The target is a DUF6894 domain-containing protein from an unclassified Rhizobium.

Target sequence: MQTLFLHLRKGDVIVRDAEGQDFETILAAKDAAAGSLREISAEQLIANQRLLIDSIEIRDAQDRLLATVNTDETILPLLPWRLQKA

Starting minibinder: MKEKIKMLFKDIMLQIKKHYPGNKELIEAFEDFFLKMLRFSGDGGNKEDLEKALRALDRLFKFLKEEYPDDEELYKLLKRIKLRLMAELAQ

In silico complex, binder last:
């Protein structure tokens, strides 16, 4: 069990996670971040709004970056394959 | 948004009263959090009100860790709410 900080990035703005959250592993934190990004994105789509959050940065108590979970990478695999081709 | 917040409050309060009836401090901490959420959504959402709501939610986490460390379902719910509130600050 370790305290990890899930900071939200929107462009140049970072909303910091002041208290952090407890996770057994970094993978558990990444899964929670990805789930939350999908949930936030779904609400914005239902509301006919643009997706505004770029990523979640997962850091430790020393502010070391352990992982980044990007919104586009979380959403893109869920789209039909034709929409995934550039 | 107000309607979804009211529904979430009702669900959370039912779980708290079902599992922790008589813990007045926990119930009061949750009510404080919910009132701050209502003020945020009612005023068109200033950053200070939302930051106050996030601090109240972190106090709830602290109470739950001390009193009921094994309630994983309530922790998962509050973690989801926390990240959604942080997303509102980014807007």
């Amino acid at each position: 069990m370790q305290t990890l900080f899930l900071h939200l990035r929107k462009g140049d703005v970072i909303v910091r996670d002041a208290e952090g959250q407890d996770f057994e592993t970094i993978l558990a934190a990444k899964d929670a971040a990805a789930g939350s990004l999908r949930e936030i994105s779904a609400e914005q789509l239902i509301a006919n709004q643009r997706l505004l959050i770029d990523s979640i940065e997962i850091r430790d108590a020393q502010d070391r970056l352990l992982a980044t979970v990007n919104t586009d990478e979380t959403i893109l695999p869920l789209l039909p394959w034709r929409l995934q081709k550039a | 948004m107000k309607e979804k917040i009211k529904m979430l409050f009702k669900d959370i309060m039912l779980q708290i009263k079902k599992h922790y009836p008589g813990n007045k401090e926990l119930i009061e901490a949750f009510e404080d959090f919910f009132l701050k959420m209502l003020r945020f959504s009612g005023d068109g959402g200033n950053k200070e009100d939302l930051e106050k709501a996030l601090r109240a939610l972190d106090r709830l986490f602290k109470f739950l860790k001390e009193e009921y460390p094994d309630d994983e379902e309530l922790y998962k719910l509050l973690k989801r709410i926390k990240l959604r509130l942080m997303a509102e600050l980014a807007q």

All structures and effects on binding described here are computed predictions, not laboratory measurements.

The starting design has no reliable pose on the target, so its residues have no assignable contacts. Is a variant with Arg55 to Lys and Asp58 to Ala in binder helix 3, plus Lys82 to His and Met86 to Arg in helix 4, a gain or a loss for binding? Seemingly a loss, as predicted. It finds no reliable pose either, leaving the cause unclear.

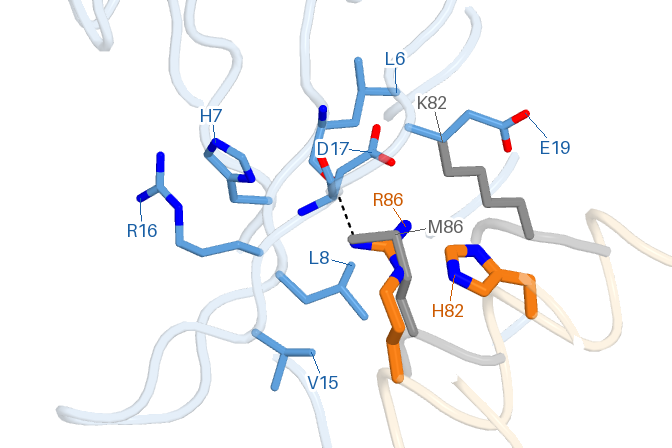
Met86 to Arg and Lys82 to His, with old side chains gray, new ones orange, and target residues, including Leu8, Val15 and Asp17, blue. In every panel, a dashed line is a polar contact in that particular model; only those that persist from model to model count as bonds in the text.

Is the variant with Leu83 to Met and Met86 to Phe, both in helix 4, predicted to bind better than the start? No, it is predicted worse. Both positions stay hydrophobic, but the binder's placement remains uncertain.

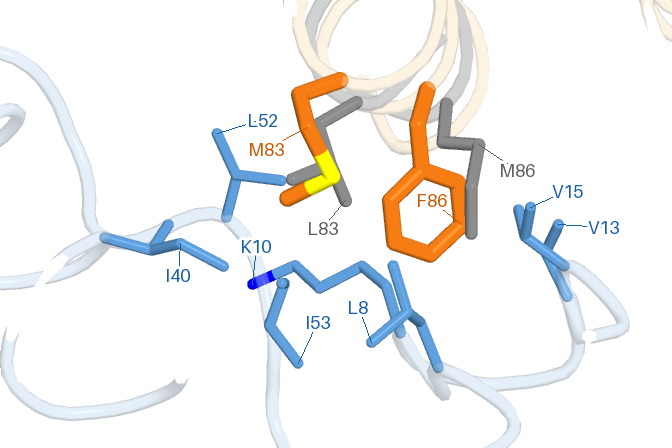
Met86 to Phe and Leu83 to Met near target Leu8, Val15 and Ile40, with the old binder laid onto the new pose.

Do Asp58 to Asn in helix 3, Arg80 to Glu and Leu83 to Lys in helix 4, and Gln91 to Glu at the tail improve recognition of the target? No, predicted recognition worsens. Rearranging these charges yields no dependable interface to interpret, and the start remains the parent sequence.

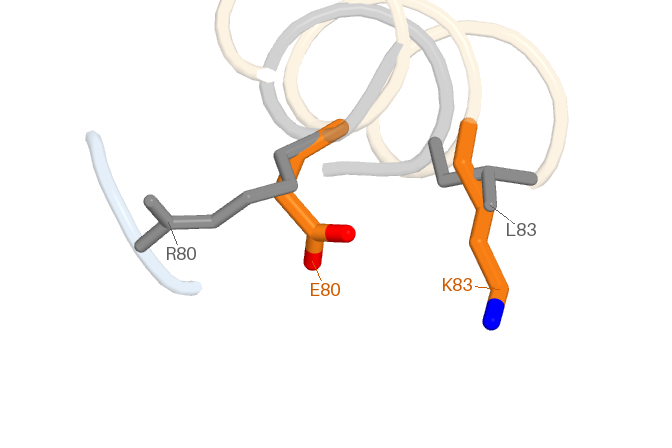
Leu83 to Lys and Arg80 to Glu, with the old binder laid onto the new pose and no target residue near enough to draw.

What is the verdict on Phe61 to Gln in helix 3 together with Leu83 to Phe in helix 4? Beneficial, by prediction, and this becomes the parent sequence. The binder now takes a definite pose, with Phe83 against target Leu6, Leu8 and Ser36, while Gln61 makes no lasting contact. The ring plausibly suits this largely nonpolar patch where strand meets helix, though either substitution could be responsible.

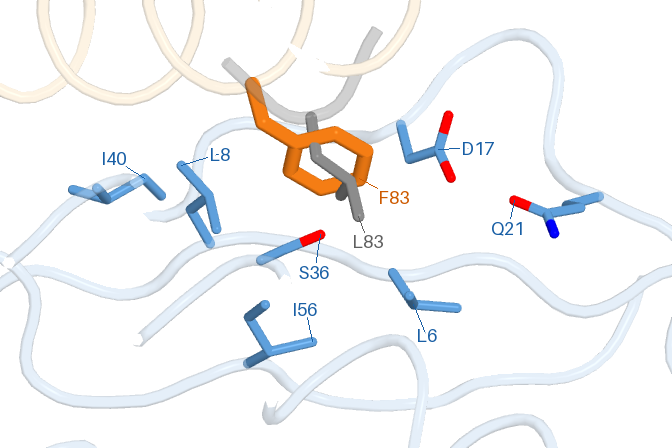
Leu83 to Phe among target Leu6, Leu8, Ser36 and Ile40.

In this parent, Lys79 rests on target Gln21 and Leu89 on target Val15, while Gln61 and Lys65 have no regular partner. How would Gln61 to Leu, Lys65 to Gln, Lys79 to Ser and Leu89 to Tyr change the interaction? They are expected to weaken it greatly. The pose becomes uncertain, perhaps because serine is too short to reach target Gln21 or tyrosine too bulky beside target Val15.

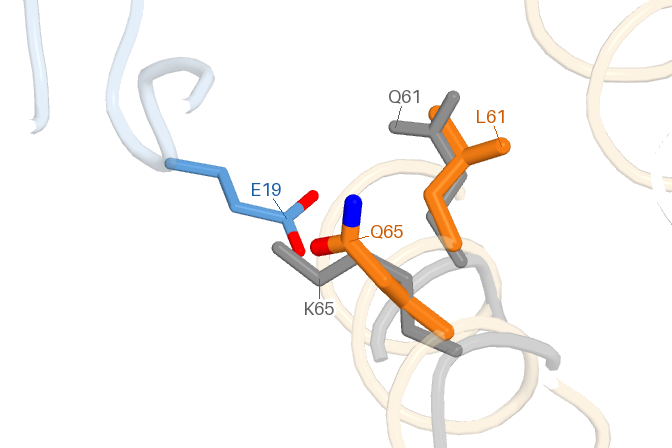
Lys65 to Gln and Gln61 to Leu near target Glu19, with the variant laid onto the parent's pose.

Binder Asp58 lies against the like-charged target Glu19, and Arg80 only grazes target Glu39. Is the variant with Asp58 to Ser and Arg80 to Leu a weaker or stronger partner? Much weaker, the prediction suggests, with no settled pose. Relieving a repulsion would normally help, so suspicion falls on the loss of Arg80, whose charge may attract the acidic target helix even without close contact.

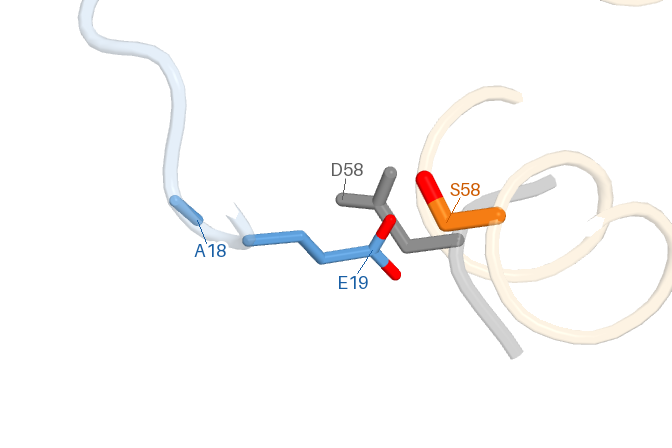
Asp58 to Ser beside target Ala18 and Glu19.

Asp58 still sits against target Glu19, Gln61 is unengaged, Phe83 covers target Leu6, Leu8 and Ser36, and Ala90 touches target Lys10. Are Asp58 to Gly, Gln61 to Lys, Phe83 to Leu and Ala90 to Ile a gain or a loss? Seemingly neither; the prediction is a wash, and the parent sequence stays.

Gly58 hardly meets target Glu19, which now forms a salt bridge with binder Lys61. Leu83 contacts target Ser36 and Ile40, and Ile90 spreads over target Leu8, Arg9, Lys10, Val15 and Ile53, the last of which binder Ala87 no longer touches. The added contacts may be offset by glycine's tendency to loosen a helix.

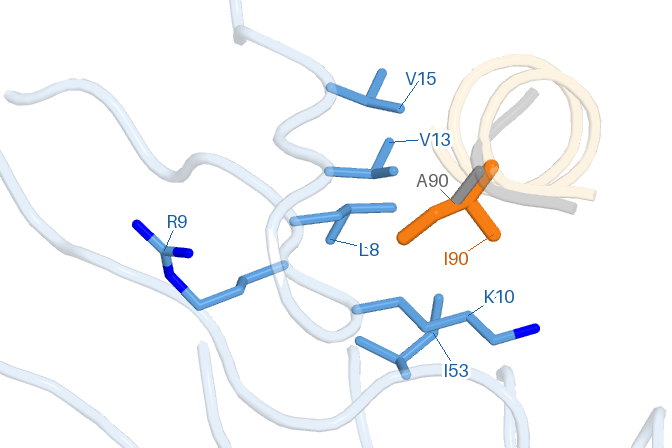
Ala90 to Ile among target Leu8, Arg9, Lys10, Val15 and Ile53.

Arg80 brushes target Glu39, and Met86 lies across target Leu8, Val15 and Asp17. Is the variant with Arg80 to Leu and Met86 to Leu predicted to be the better binder? No, it is predicted far worse, and it cannot be placed reliably. This second setback involving Leu80 suggests that the arginine matters, although branched leucine may also fit less easily than flexible methionine at 86.

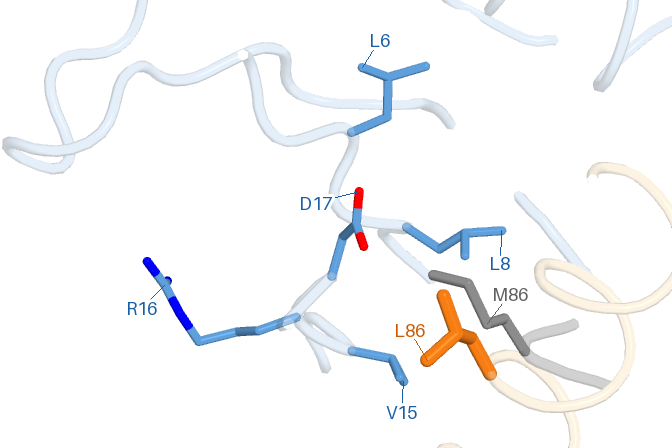
Met86 to Leu beside target Leu8, Val15 and Asp17.

Binder Arg84, Ala90 and Gln91 touch target Glu43, Lys10 and Leu52 respectively, while Lys65 is free. Do Lys65 to Gly, Arg84 to Lys, Ala90 to Met and Gln91 to Asp improve recognition? No, modelled recognition worsens sharply, and the pose is lost. Glycine may destabilize helix 3, lysine may reach target Glu43 less well, and aspartate adds negative charge near an acidic target, but these effects cannot be separated.

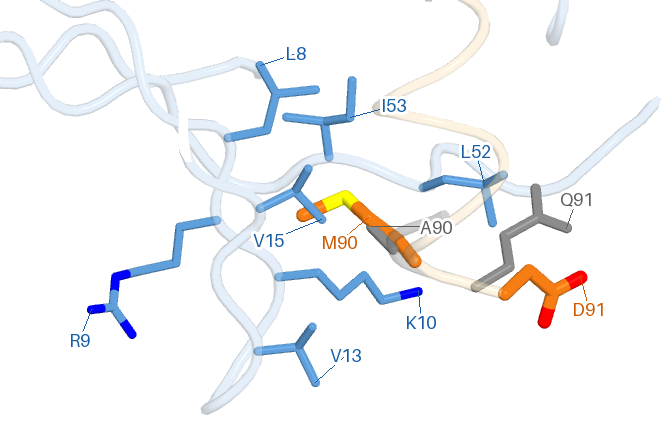
Ala90 to Met and Gln91 to Asp near target Lys10, Leu52 and Ile53.

Arg55 has no consistent contact, and Phe83 occupies the patch of target Leu6, Leu8 and Ser36. What is the verdict on Arg55 to Lys with Phe83 to Ile? Beneficial in the prediction, and both are carried forward. Lys55 stays unengaged, while Ile83 sits on target Leu8 and Ser36.

Elsewhere, Gln61 gains a hydrogen bond to target Gln21 and Tyr75 gains one to the backbone of target Asp22, although Asp58 now nears the like-charged target Asp17. The smaller hydrophobic side chain at 83 may let the helices settle against this stretch of the target.

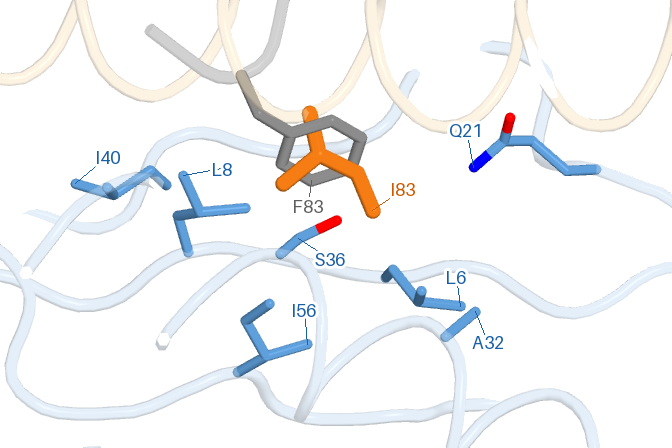
Phe83 to Ile among target Leu6, Leu8, Ala32 and Ser36.

Lys79, in helix 4, now lies along target Gln21 and Phe23 and hydrogen-bonds to the backbone of target Asp22. How would Lys79 to Arg alone change the interaction? It is predicted to strengthen it, and Arg79 joins the parent sequence. Arginine keeps the packing but not the hydrogen bond. Tyr75 also loses its packing against target Asp22, and Lys82 its contacts with target Gly20 and Gln21. The flat guanidinium group may pack better, but the contacts do not explain the gain.

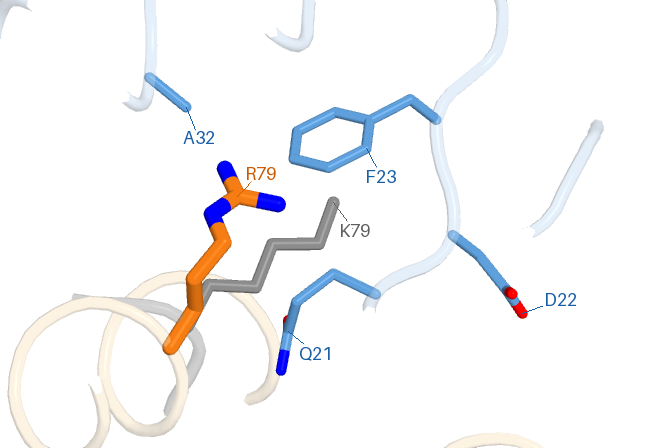
Lys79 to Arg beside target Gln21, Asp22 and Phe23.

Phe30, in helix 2, has no regular contact with the target, whereas Met86 covers target Leu8, Val15 and Asp17. Is the variant with Phe30 to Val and Met86 to Leu a weaker or stronger partner? Far weaker, as computed. Leu86 keeps the same neighbours, Lys82 regains a hydrogen bond to the backbone of target Gly20, and Ala87 leaves target Ile53. Such modest changes hardly account for the drop; Val30, still off the interface, might support the binder's own fold less well.

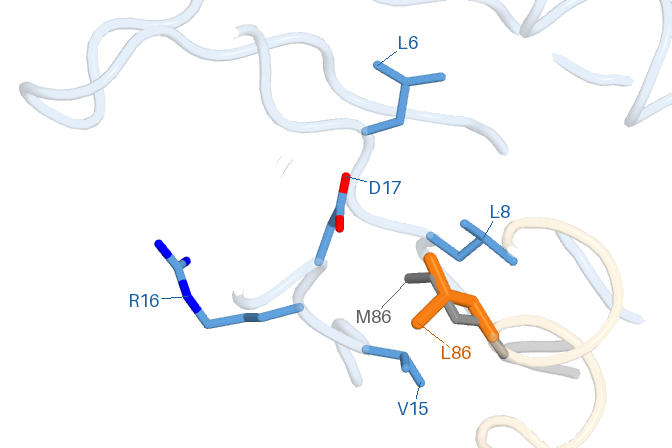
Met86 to Leu with target Leu8, Val15 and Asp17.

Lys82 and Arg84 form salt bridges with target Asp17 and Glu43 respectively, Tyr75 bonds to the backbone of target Asp22, and Asp58 lies by target Asp17 and Glu19. Are Asp58 to Ser, Tyr75 to Asn, Lys82 to Gln and Arg84 to Ala a gain or a loss? A large predicted loss.

The binder shifts, with Ser58 hydrogen-bonding to target Glu19 and Gln82 to target Asp17, while Asn75 and Ala84 lose touch. Arg79 leaves target Phe23 and bonds with target Asp17 and Gln21, and binder Gln61 and Lys65 give up contacts. The new bonds apparently cannot replace the original salt bridges and packing.

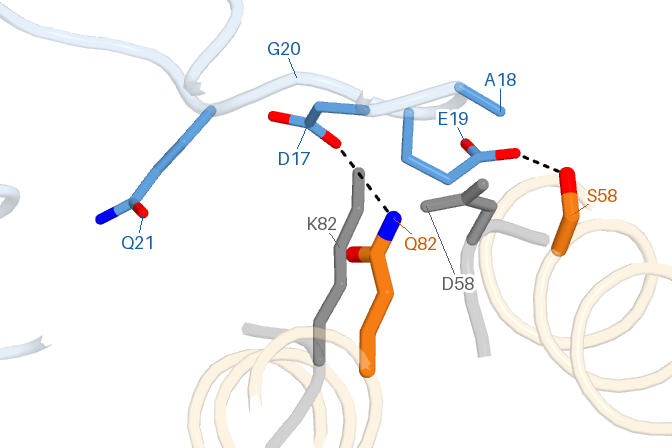
Lys82 to Gln and Asp58 to Ser near target Asp17 and Glu19.

The parent retains both salt bridges, with Asp58 beside the target's acidic loop and the Ala90 backbone bonded to target Lys10. Is the variant with Asp58 to Asn, Lys82 to Glu, Arg84 to Tyr and Ala90 to Leu predicted to be the better binder? No, it is predicted much worse, and no clear pose survives. Charge is a likely cause, since both bridging groups disappear and Glu82 would face target Asp17.

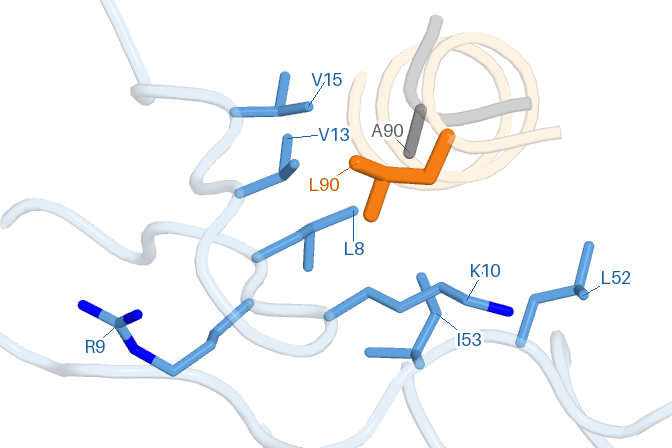
Ala90 to Leu near target Lys10, Val15 and Ile53.

Gln61 bonds to target Gln21, Arg79 lies on target Gln21 and Phe23, Ile83 on target Leu8 and Ser36, and Met86 on target Leu8, Val15 and Asp17. Do Gln61 to Asn, Arg79 to Leu, Ile83 to Gln and Met86 to Val improve recognition? No, predicted recognition worsens greatly, and the placement becomes unreliable. Three side chains shorten and a polar amide meets the nonpolar patch, which together probably undermine the centre of the interface.

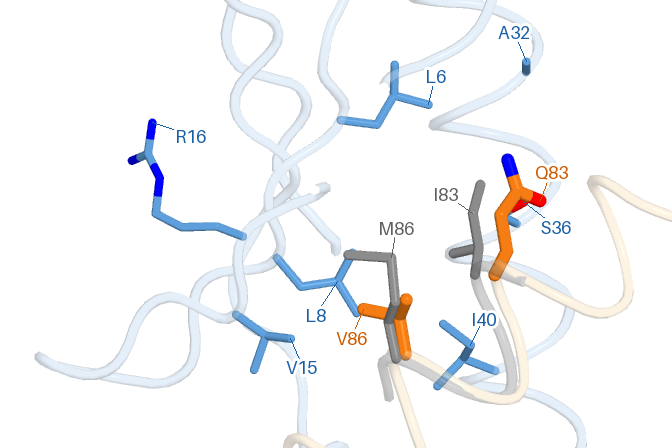
Met86 to Val and Ile83 to Gln near target Leu8, Val15 and Ser36, with the variant laid onto the parent's pose.

Lys82 pairs with target Asp17, one helical turn from Met86 on target Leu8, Val15 and Asp17. What is the verdict on Lys82 to His with Met86 to Leu? Strongly detrimental, by prediction, with no dependable pose. Histidine is mostly uncharged, so the salt bridge is presumably lost, and in this background leucine seems to offer no compensation.

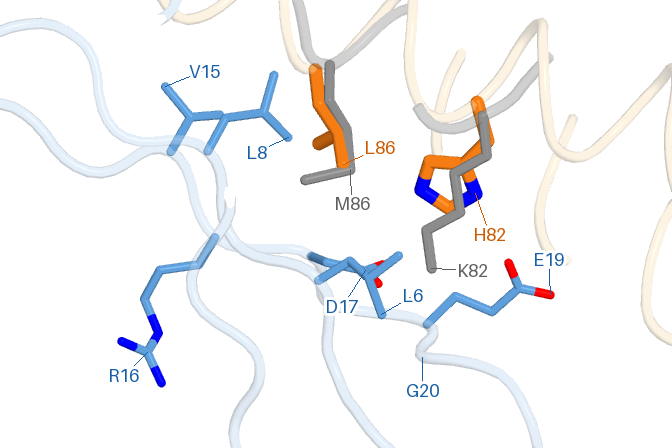
Met86 to Leu and Lys82 to His near target Leu8, Val15 and Asp17.

Neither Gln15 in binder helix 1 nor Glu51 in helix 3 steadily touches the target, while Lys82 and Met86 hold the contacts just described. How would Gln15 to Tyr, Glu51 to Arg, Lys82 to His and Met86 to Leu change the interaction? They are expected to strengthen it, and all four enter the parent sequence.

Arg51 hydrogen-bonds to the backbone of target Arg16, His82 bonds to target Asp17 and leans on target Gln21, and Leu86 meets target Leu8 and Asp17. Arg79 gains a bond to the backbone of target Asp22, Ile83 reaches target Leu6, and Asp58 no longer crowds target Asp17. Against this, Ala87 leaves target Ile40 and Ile53, and Glu72 nears target Glu24.

Since His82 and Leu86 fare badly as a pair, the rescue comes from Tyr15, Arg51 or both. Arg51 is the likelier source: it replaces a negative charge with a positive one near an acidic loop, while Tyr15 remains unengaged.

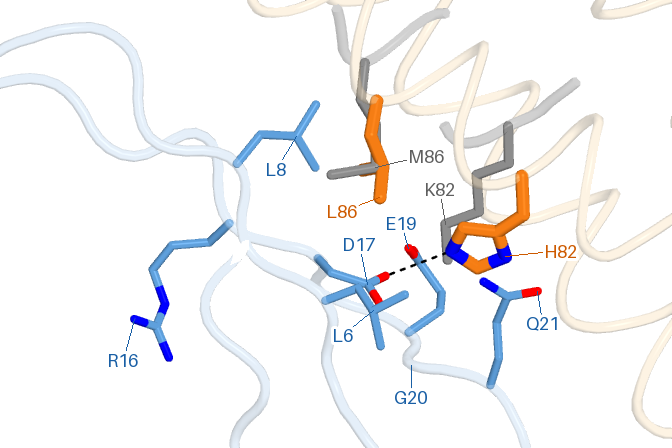
Met86 to Leu and Lys82 to His near target Leu8, Asp17 and Gln21.

Lys4 in helix 1 just reaches target Glu43, and Leu78 in helix 4 skims target Gln21. Is the variant with Lys4 to Ser and Leu78 to Ile a weaker or stronger partner? Apparently neither, as modelled, so it is not kept. Ser4 hydrogen-bonds to target Glu43 through backbone and side chain, and Ala87 regains target Ile40. Ile78 loses contact, however, and Tyr75 loses its bond to target Asp22, so the changes may cancel.

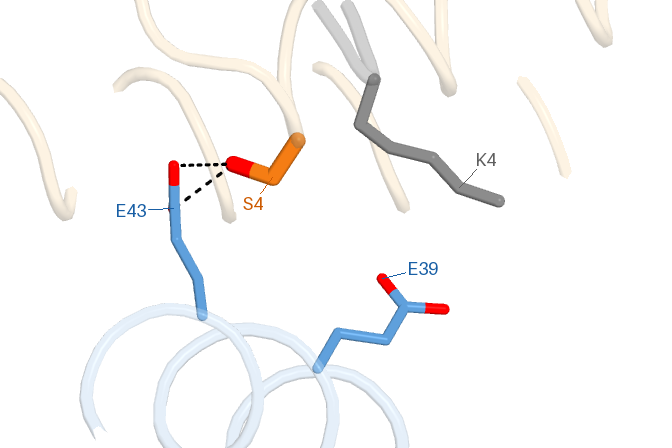
Lys4 to Ser near target Glu39 and Glu43.

The best design overall carries Gln15 to Tyr, Glu51 to Arg, Arg55 to Lys, Phe61 to Gln, Lys79 to Arg, Lys82 to His, Leu83 to Ile and Met86 to Leu. It is predicted to bind far better than the start, through a confidently modelled interface.

Final sequence: MKEKIKMLFKDIMLYIKKHYPGNKELIEAFEDFFLKMLRFSGDGGNKEDLRKALKALDRLQKFLKEEYPDDEELYKLLRRIHIRLLAELAQ

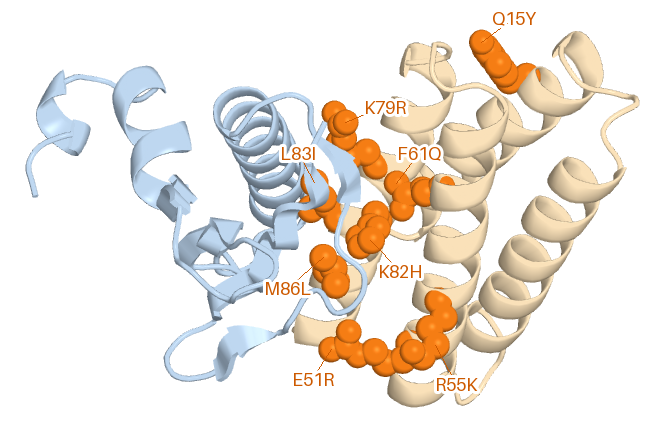
The whole final complex, with the target pale blue, the binder pale orange, and side chains that differ from the start as orange spheres.

The predictions favor a binder that lays a hydrophobic stripe of helix 4 on the target: Ile83 against target Leu6, Ala32 and Ser36, Leu86 against target Leu8, and Leu89 against target Val15. Around it, they favor positive charges facing the target's acids, with Arg80 and Arg84 at target Glu39, Arg84 also at target Glu43, and Lys65 at target Asp22. The target's stretch from Arg16 to Phe23 suits hydrogen-bonding side chains with good reach, namely Arg51, Gln61, Tyr75, His82 and Arg79, the only one whose benefit is shown by a single substitution.

The predictions disfavor variants that remove the arginines at 80 or 84, shorten residue 79, put a polar group at 83 or an acid at 82, or shrink Phe30, although each of these comes bundled with other substitutions. They favor His82 and Leu86 only in the company of Arg51 and Tyr15, so those four are best kept together.